Mutating a nanobody against a bacterial CN hydrolase domain

The target was a bacterial CN hydrolase domain-containing protein.

Target sequence: MARYKKGFCNLSGDREKPHIVVLPELTVSNCYIKHLKELSKVINSVVIAGLDFQVNAGNKVSNKAVVVIPNNWTNTQRSTRTSCIYFGKTHFSNEELELFKKLNTHYKPKDKYSHLPDHVNYIIDAGPFGNIGVAICSDFFDIERFVIYKGKIHHMIVISNNMDTNSYYFLAEAIARLVFCNVVICNTGYYGDSIAFSPYREPFKRIIYRHQGQQLFSSQVVSLPVVSLDEAQRNPTSPPSDNGKSIFKSAPPGYIRHI

Starting nanobody, numbered sequentially along the chain: EVQLVESGGGLVQPGRSLTLSCAASGFTVSSYLMTWYRQAPGKQRELVAFIFNGMTNYADSVKGRFTISRDNAKNSIYLQMNSLRPEDTALYYCAAYTGRLFDYGEFRTYWGQGTQVTVSS

Backbone model:
């Protein structure tokens, strides 16, 4: 099981701890959410964690993630409580649907399992740390989701349990350029290949992190650009520069910042 | 390559317990439909239990006595069998169902070789 930490350090101060901790798809049993709340308070970080399947009324199955937000996470004060929000998978993969079909060969129509999609596209407003778009696994292939997010997010966070890791790598580069955002993929450690990618002009800066070892469980703290990326999004014709060179690649043609 | 290896079968007296294990390689158990089946001599193979991304259920004949579980760190599933009865005697199989979208052609089911459970005095 891979554990993956991300930091937004340097936006609001000198914090050493990550601002956001991300755990892969299908990682945490529902009965452990209280432990995530304690972790979130202790480290004073937002925790995003994939949850096991949940069976709802009528044997409808949801695939969700929890976002645990400690009340003082953007400052140095100790957090004393948390709030939780949830987001769910919209498009179960064709493989998942075939697995439901196979499982259902053992059940009468009234007892069959079906998927329960979440049709909401969420944006998490992290204040000085930017806007976060989210996707669970196969939702990363949903082009309509990225059309909706374009111009509205600084970070795309994907949680997954995916064997086809090269497809995610190539898609992360494409999405970072086309949506003009940072892309973070937190994949199970069994398959490896968790990725953090930013649309920096210089090629060697773009891949902030990539862990390709299979069955090598690790965690990594990475820093993502927020303030400078926000400036680039707001000023596509006069982007921020360092030593006369643009920090990021040009915003894609037709890019419009909507927030 | 997908492989499933069962272990933990044996001869036990009625009322005793066994734990069956199924170690998987080539895929993660957390994302697939994993099942235990059993086949007694002269009978059809029957579903015992399934686990599918944390969702579980059981055949009526074993409900309350058997528990399926997974350990993602070991990439394994288990069948804890309590209060064993002579009618539980069978060859127990672990199976994994993968979609054909990962493998051109037919939907694939992978089977272990089975582990024998014999319940007798």
């Amino acid at each position: 099981m891979a554990r993956y930490k991300k930091g937004f350090c340097n936006l609001s101060g000198d914090r050493e701890k990550p601002h956001i901790v991300v755990l892969p798809e299908l990682t945490v049993s529902n009965c452990y959410i209280k432990h995530l709340k304690e972790l979130s308070k202790v480290i004073n970080s937002v925790v995003i964690a994939g949850l096991d399947f949940q069976v709802n009324a009528g044997n409808k199955v949801s695939n969700k993630a929890v976002v645990v937000i400690p009340n003082n996470w953007t400052n140095t004060q100790r957090s004393t409580r948390t709030s939780c929000i949830y987001f769910g998978k919209t498009h179960f993969s064709n493989e998942e649907l075939e697995l439901f079909k196979k499982l259902n060969t053992h059940y009468k129509p009234k007892d069959k399992y079906s998927h329960l999609p979440d049709h909401v596209n969420y944006i998490i407003d992290a204040g000085p740390f930017g806007n976060i778009g989210v996707a669970i696994c196969s939702d990363f292939f949903d082009i309509e989701r990225f059309v909706i997010y374009k111009g509205k997010i600084h970070h795309m966070i994907v949680i997954s349990n995916n064997m086809d890791t090269n497809s995610y790598y190539f898609l992360a580069e494409a999405i970072a350029r086309l949506v003009f955002c940072n892309v973070v993929i937190c994949n199970t450690g069994y398959y490896g290949d968790s990725i953090a990618f930013s649309p920096y002009r210089e090629p060697f800066k773009r891949i902030i992190y990539r862990h390709q070892g299979q069955q090598l469980f690790s965690s990594q703290v990475v820093s993502l650009p927020v303030v400078s990326l926000d400036e680039a999004q707001r000023n596509p014709t006069s982007p921020p520069s360092d030593n006369g060179k643009s920090i990021f690649k040009s915003a894609p043609p037709g890019y419009i910042r909507h927030i | 390559e997908v492989q499933l290896v069962e272990s933990g079968g044996g001869l036990v007296q009625p009322g005793r317990s066994l734990t069956l294990s199924c170690a998987a390689s080539g895929f993660t158990v957390s994302s697939y439909l994993m099942t235990w089946y059993r086949q007694a001599p002269g009978k059809q193979r029957e579903l015992v239990a399934f686990i599918f991304n944390g969702m579980t259920n059981y055949a009526d004949s074993v409900k309350g006595r058997f528990t399926i579980s997974r350990d993602n760190a070991k990439n394994s599933i288990y069948l804890q069998m309590n209060s064993l009865r002579p009618e539980d005697t069978a060859l127990y199989y672990c199976a994994a169902y993968t979609g054909r979208l990962f493998d051109y052609g037919e939907f694939r089911t992978y089977w272990g070789q089975g582990t024998q459970v014999t319940v007798s005095s």

All structures and binding effects here are computed predictions, not measurements.

The first variant paired Y97W with T98S in the nanobody's CDR3, and predicted binding was weaker. Y97 had rested against target K102, and the larger tryptophan also reached L99 and L103, while serine lost threonine's faint contact with target E95 and L99. The wider reach of W97 did not translate into a benefit, and the contacts do not show why. The starting design remained the parent.

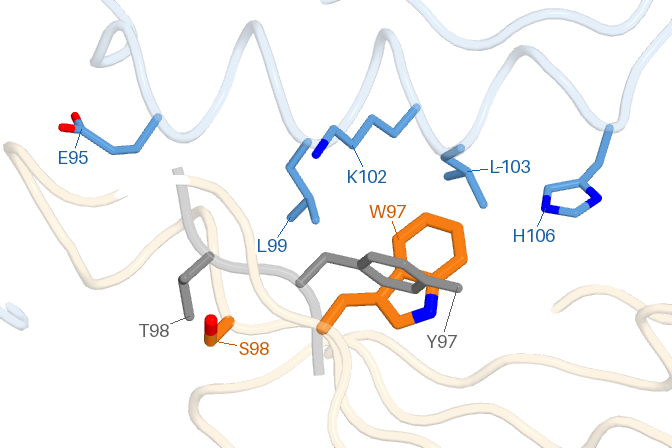
Y97W and T98S near target E95, L99, K102 and L103, with old side chains in gray, new ones in orange and target residues in blue. Each close-up shows one of several predicted models, with close polar atoms joined by dashes; only those that persist from model to model count as bonds in the text.

G54D, in CDR2, was predicted to be very harmful. The glycine had just grazed target D52, and with aspartate there the nanobody could not be placed reliably on the target. Repulsion between neighboring acids is one plausible cause, and the loop may also need glycine's flexibility.

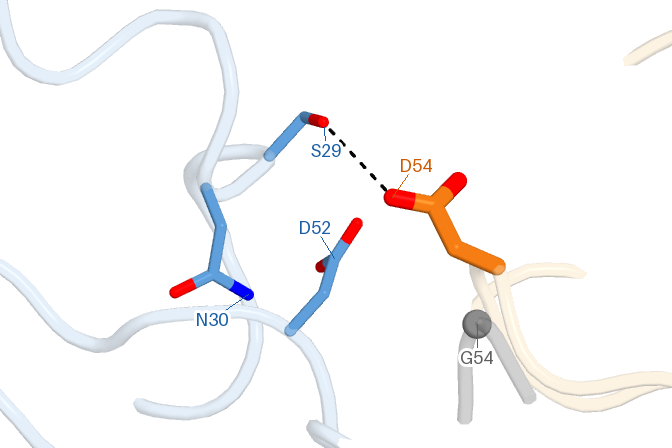
G54D beside target S29, N30 and D52.

Combining S31E, M55G and L101Y, one in each CDR, made predicted binding much weaker. In the parent, M55 lay against target V55, V61 and Y113, while S31 and L101 made only glancing contacts. Glycine would give up that hydrophobic packing, but the variant had no dependable bound structure, and the loss cannot be assigned to M55G alone.

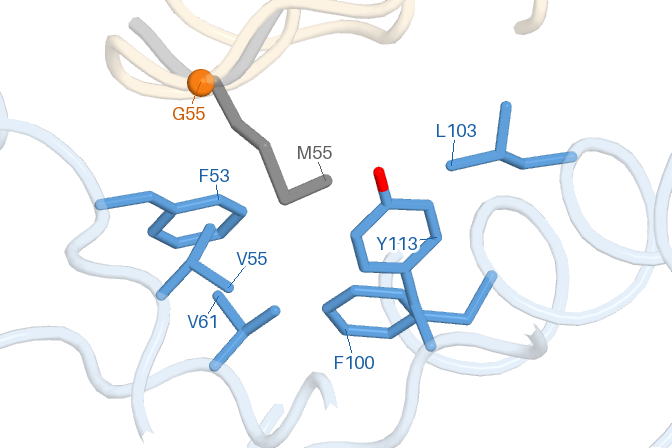
M55G overlaid on the parent's pose, near target F53, V55, V61 and Y113.

N57Y in CDR2 with L101N in CDR3 was also predicted to do serious harm. N57 had formed a hydrogen bond to target Y113, and L101 had brushed target E95. A bulky tyrosine may be unable to reproduce that bond, though no convincing complex emerged in which to check.

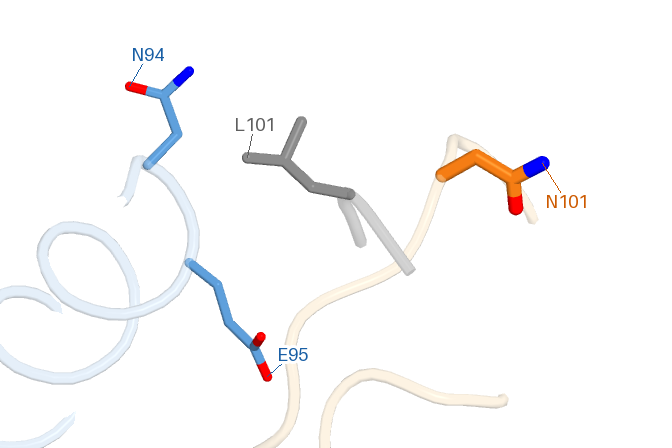
L101N overlaid on the parent's pose, beside target N94 and E95.

The single CDR2 mutation F52I weakened predicted binding sharply. F52 had sat in a hydrophobic patch formed by target F53, L99 and F100. Isoleucine touched the same residues, so the contacts alone do not explain the drop. Perhaps a broad, flat ring fits this partly aromatic surface better than a branched chain.

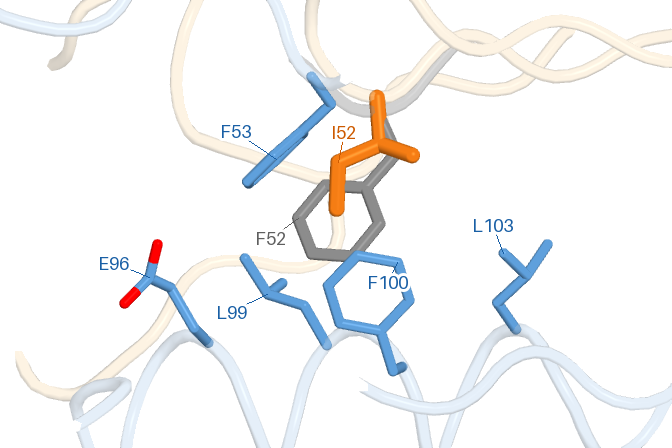
F52I among target F53, L99 and F100.

F52V, at the same position, was predicted to be harmful, though less severely. The short valine only skimmed target F53, and the backbone hydrogen bonds from binder G26 and T28 to target Y190 and Y191 disappeared. This again suggests a preference for a ring, but leaves unexplained why valine fared better than isoleucine.

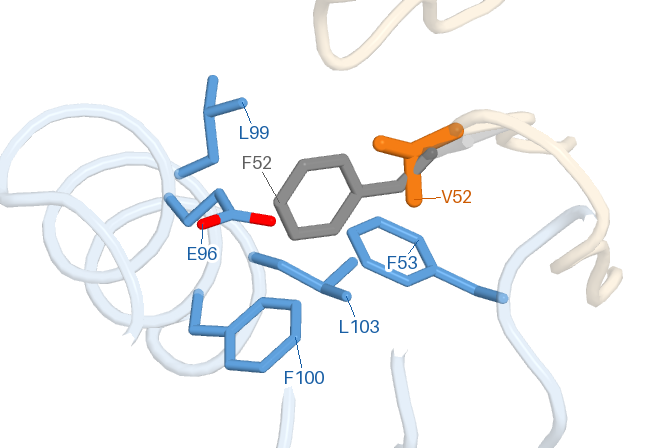
F52V with target F53, L99 and F100.

With S31E alone in CDR1, predicted binding was much weaker. The small serine had lightly touched target L99, N161 and Y191, and the glutamate variant had no trustworthy pose. A longer, charged side chain may be hard to accommodate there. This mutation could have been enough to sink the earlier triple variant, leaving the cost of M55G unknown.

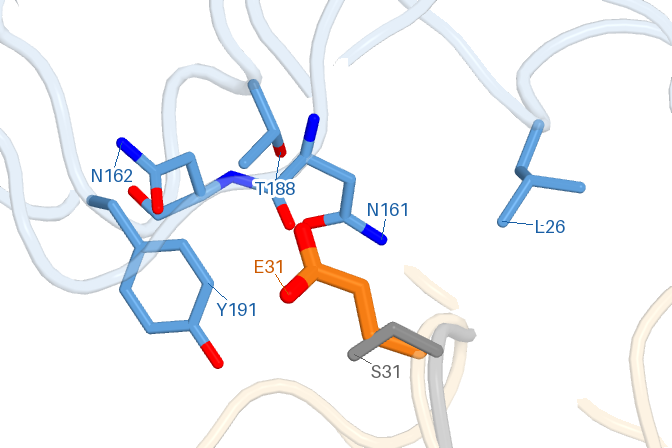
S31E overlaid on the parent's pose, near target L26, N161 and Y191.

F27T in CDR1 together with L101E in CDR3 was predicted to be helpful. F27 had grazed target Y190 and Y191, and threonine kept only the touch on Y190. L101 had brushed target E95, whereas E101 had no lasting partner. The backbone hydrogen bonds from binder G26 and T28 were lost too, so the contacts do not account for the gain. Polar residues may simply suit these lightly engaged positions. This variant became the parent.

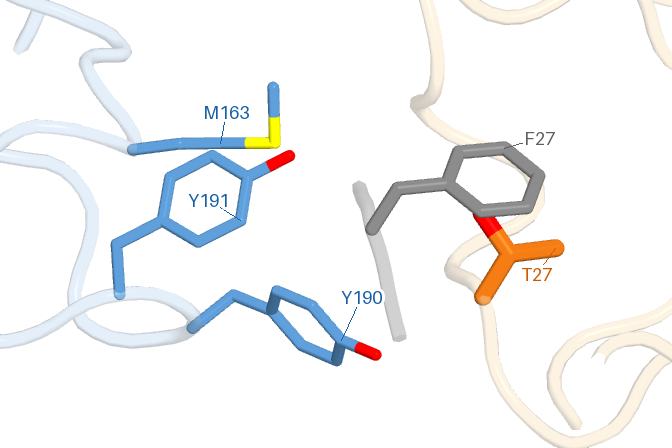
F27T near target M163, Y190 and Y191.

Adding S30L, F52K and Y97Q, one per CDR, left predicted binding far weaker than the new parent's. L30 grazed target N161 much as serine had. K52 kept target F53 and L99 but lost F100, and Q97 only skimmed target K102, where tyrosine had packed. The nanobody also shifted. A charge in the hydrophobic patch is a plausible culprit, although it was not tested alone.

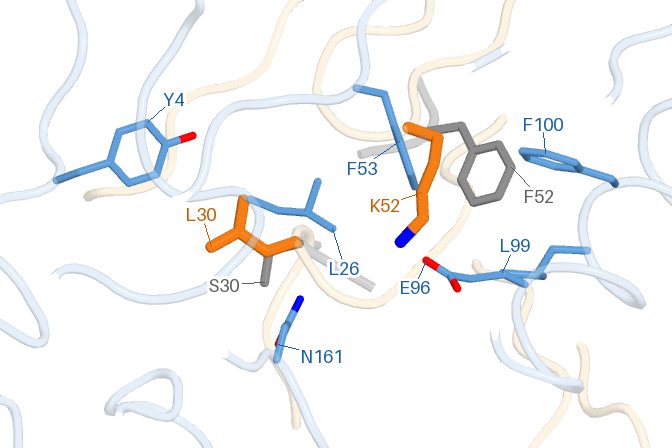
F52K and S30L with target F53, L99, F100 and N161.

N53L in CDR2, joined by Y97Q and G99Y in CDR3, was predicted to be highly damaging. Binder N53 had nestled against target L26 and F53, forming a backbone-to-backbone hydrogen bond with the latter. Y97 had contacted target K102, and the backbone of G99 had bonded to target E95. The new side chains might disturb the loop shapes behind those bonds, but the variant's placement was too uncertain to tell.

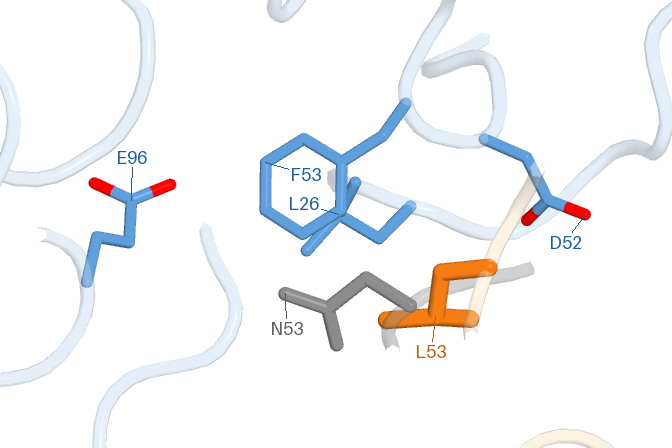
N53L near target L26, D52, F53 and E96.

F102N, in CDR3, strengthened predicted binding. The phenylalanine had leaned on target D164, while asparagine made no persistent contact. The nanobody shifted, so that its T28 met target Y191 and hydrogen-bonded to Q215, and its L33 reached target K102. A salt bridge from binder R70 to target D52 was lost. The benefit may have come from this reseating more than from the asparagine itself. F102N was carried forward.

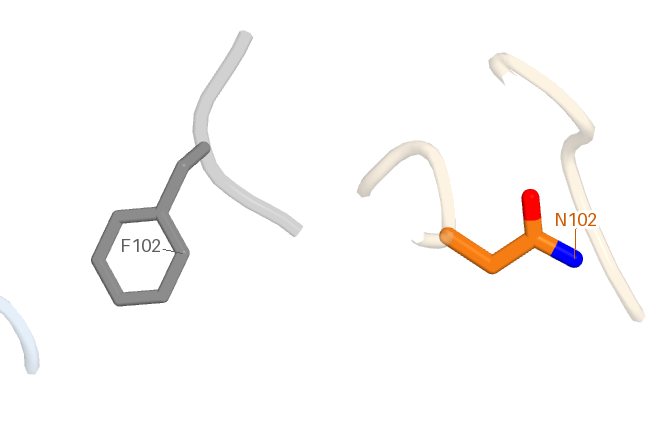
F102N, with the previous parent overlaid on the new pose.

Predicted binding fell with N53Q in CDR2 and Y97N in CDR3. Q53 preserved the contacts with target L26 and F53, including the backbone bond. In this parent, Y97 hydrogen-bonded to target E98 and lay across E98, L99 and K102, but the smaller N97 kept only K102. Binder T28 also lost its contacts with target Y191 and Q215, and binder D103 approached the like-charged target D164. Losing the ring may have mattered, though either mutation could have contributed.

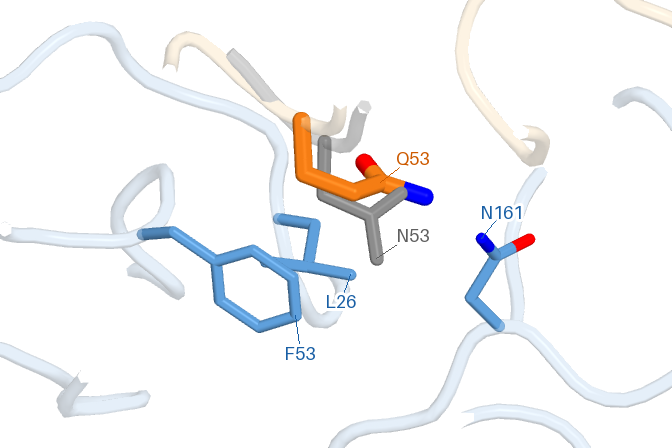
N53Q beside target L26, F53 and N161.

The CDR3 mutation F107I was predicted to be harmless, leaving binding about the same. F107 had rested on target E98, and isoleucine touched E95 and L99 as well. Losses elsewhere may have offset this, including hydrogen bonds from binder T28 and S31 to target Q215 and Y191. The parent was retained.

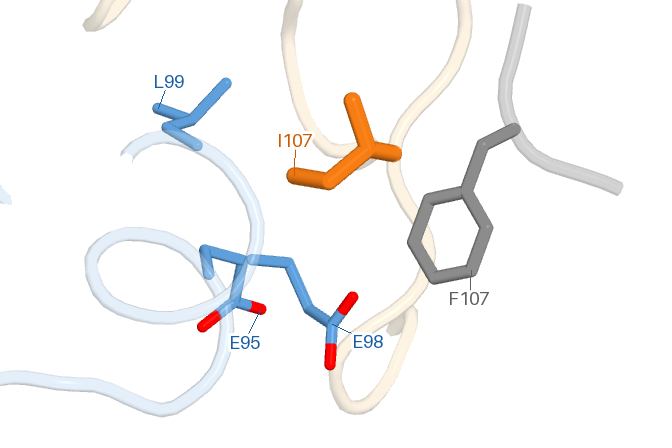
F107I against target E95, E98 and L99.

A variant combining F52W in CDR2 with N102F and F107I in CDR3 had stronger predicted binding. W52 held on to target F53, L99 and F100 and extended to E96. The restored F102 had no stable target contact, and I107 lay against target E98 and L99. Meanwhile, binder Y97 lost its hold on target E98, and binder E101 came near the like-charged target D164. Since F107I alone had been neutral and N102F reversed a helpful mutation, the larger ring at 52 is a plausible source of the gain, but no variant isolated it. All three mutations passed into the parent.

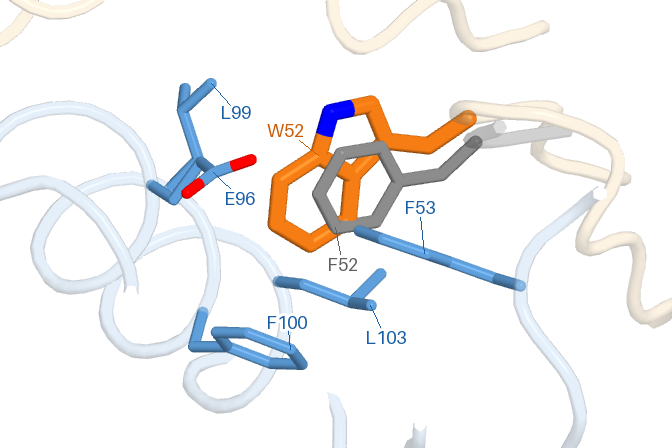
F52W among target F53, E96, L99 and F100.

W52Y and N53I in CDR2, with E101A in CDR3, were predicted to be very harmful. Y52 kept the hydrophobic patch but no longer reached target E96. I53 still touched target L26 and F53 and added D52, but lost the backbone hydrogen bond. A101 removed the like-charge pairing with target D164. The pose shifted, and binder T28 and S31 lost contacts with target Y191. Disruption around CDR2 may have outweighed any electrostatic relief, and the mutations were not kept.

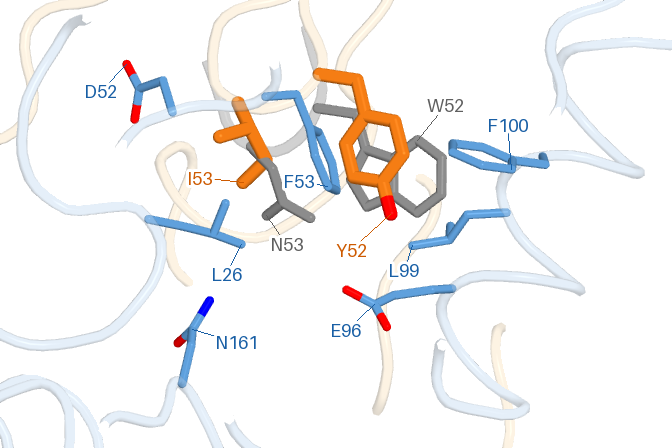
W52Y and N53I with target L26, D52, F53, E96, L99 and F100.

The best design overall carried F27T, F52W, L101E and F107I, with position 102 back at its original phenylalanine. Its predicted binding was much stronger than the starting nanobody's, and its interface was modeled with confidence.

Best design: EVQLVESGGGLVQPGRSLTLSCAASGTTVSSYLMTWYRQAPGKQRELVAFIWNGMTNYADSVKGRFTISRDNAKNSIYLQMNSLRPEDTALYYCAAYTGREFDYGEIRTYWGQGTQVTVSS

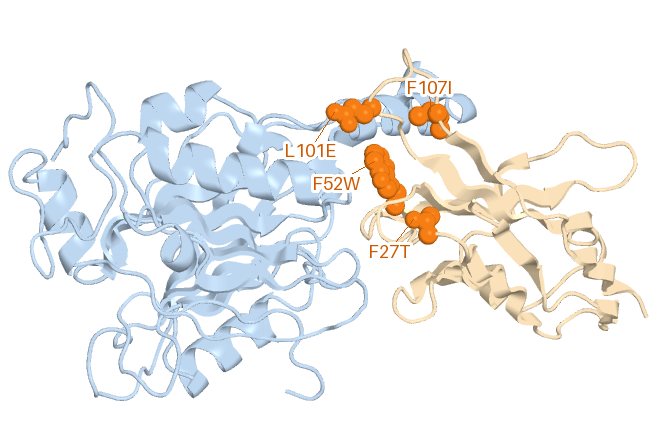
The whole complex, with the target in pale blue, the nanobody in pale orange and side chains that differ from the start as orange spheres.

Against this target, the predictions favor a large aromatic residue at binder position 52, tryptophan in the best design, to cover target F53, L99 and F100. Around it, that design keeps N53 with its backbone bond to target F53, M55 against target V55 and V61, and N57 bonded to target Y113. Hydrophobic L33 and F50 cover target L103, while framework Y37 and L47 meet target H106. In CDR1, small polar T28, S30 and S31 engage target Y190 and Y191. In CDR3, the predictions favor keeping tyrosine at 97 against target K102, and accept either phenylalanine or isoleucine at 107.

The clearest things to avoid are acidic residues at binder positions 31 and 54 and branched aliphatic ones at 52. Replacing N53, M55, N57 or Y97 also went with weaker predicted binding, though always alongside other mutations. Lightly engaged positions such as 27 and 101 appear to have room for polar side chains.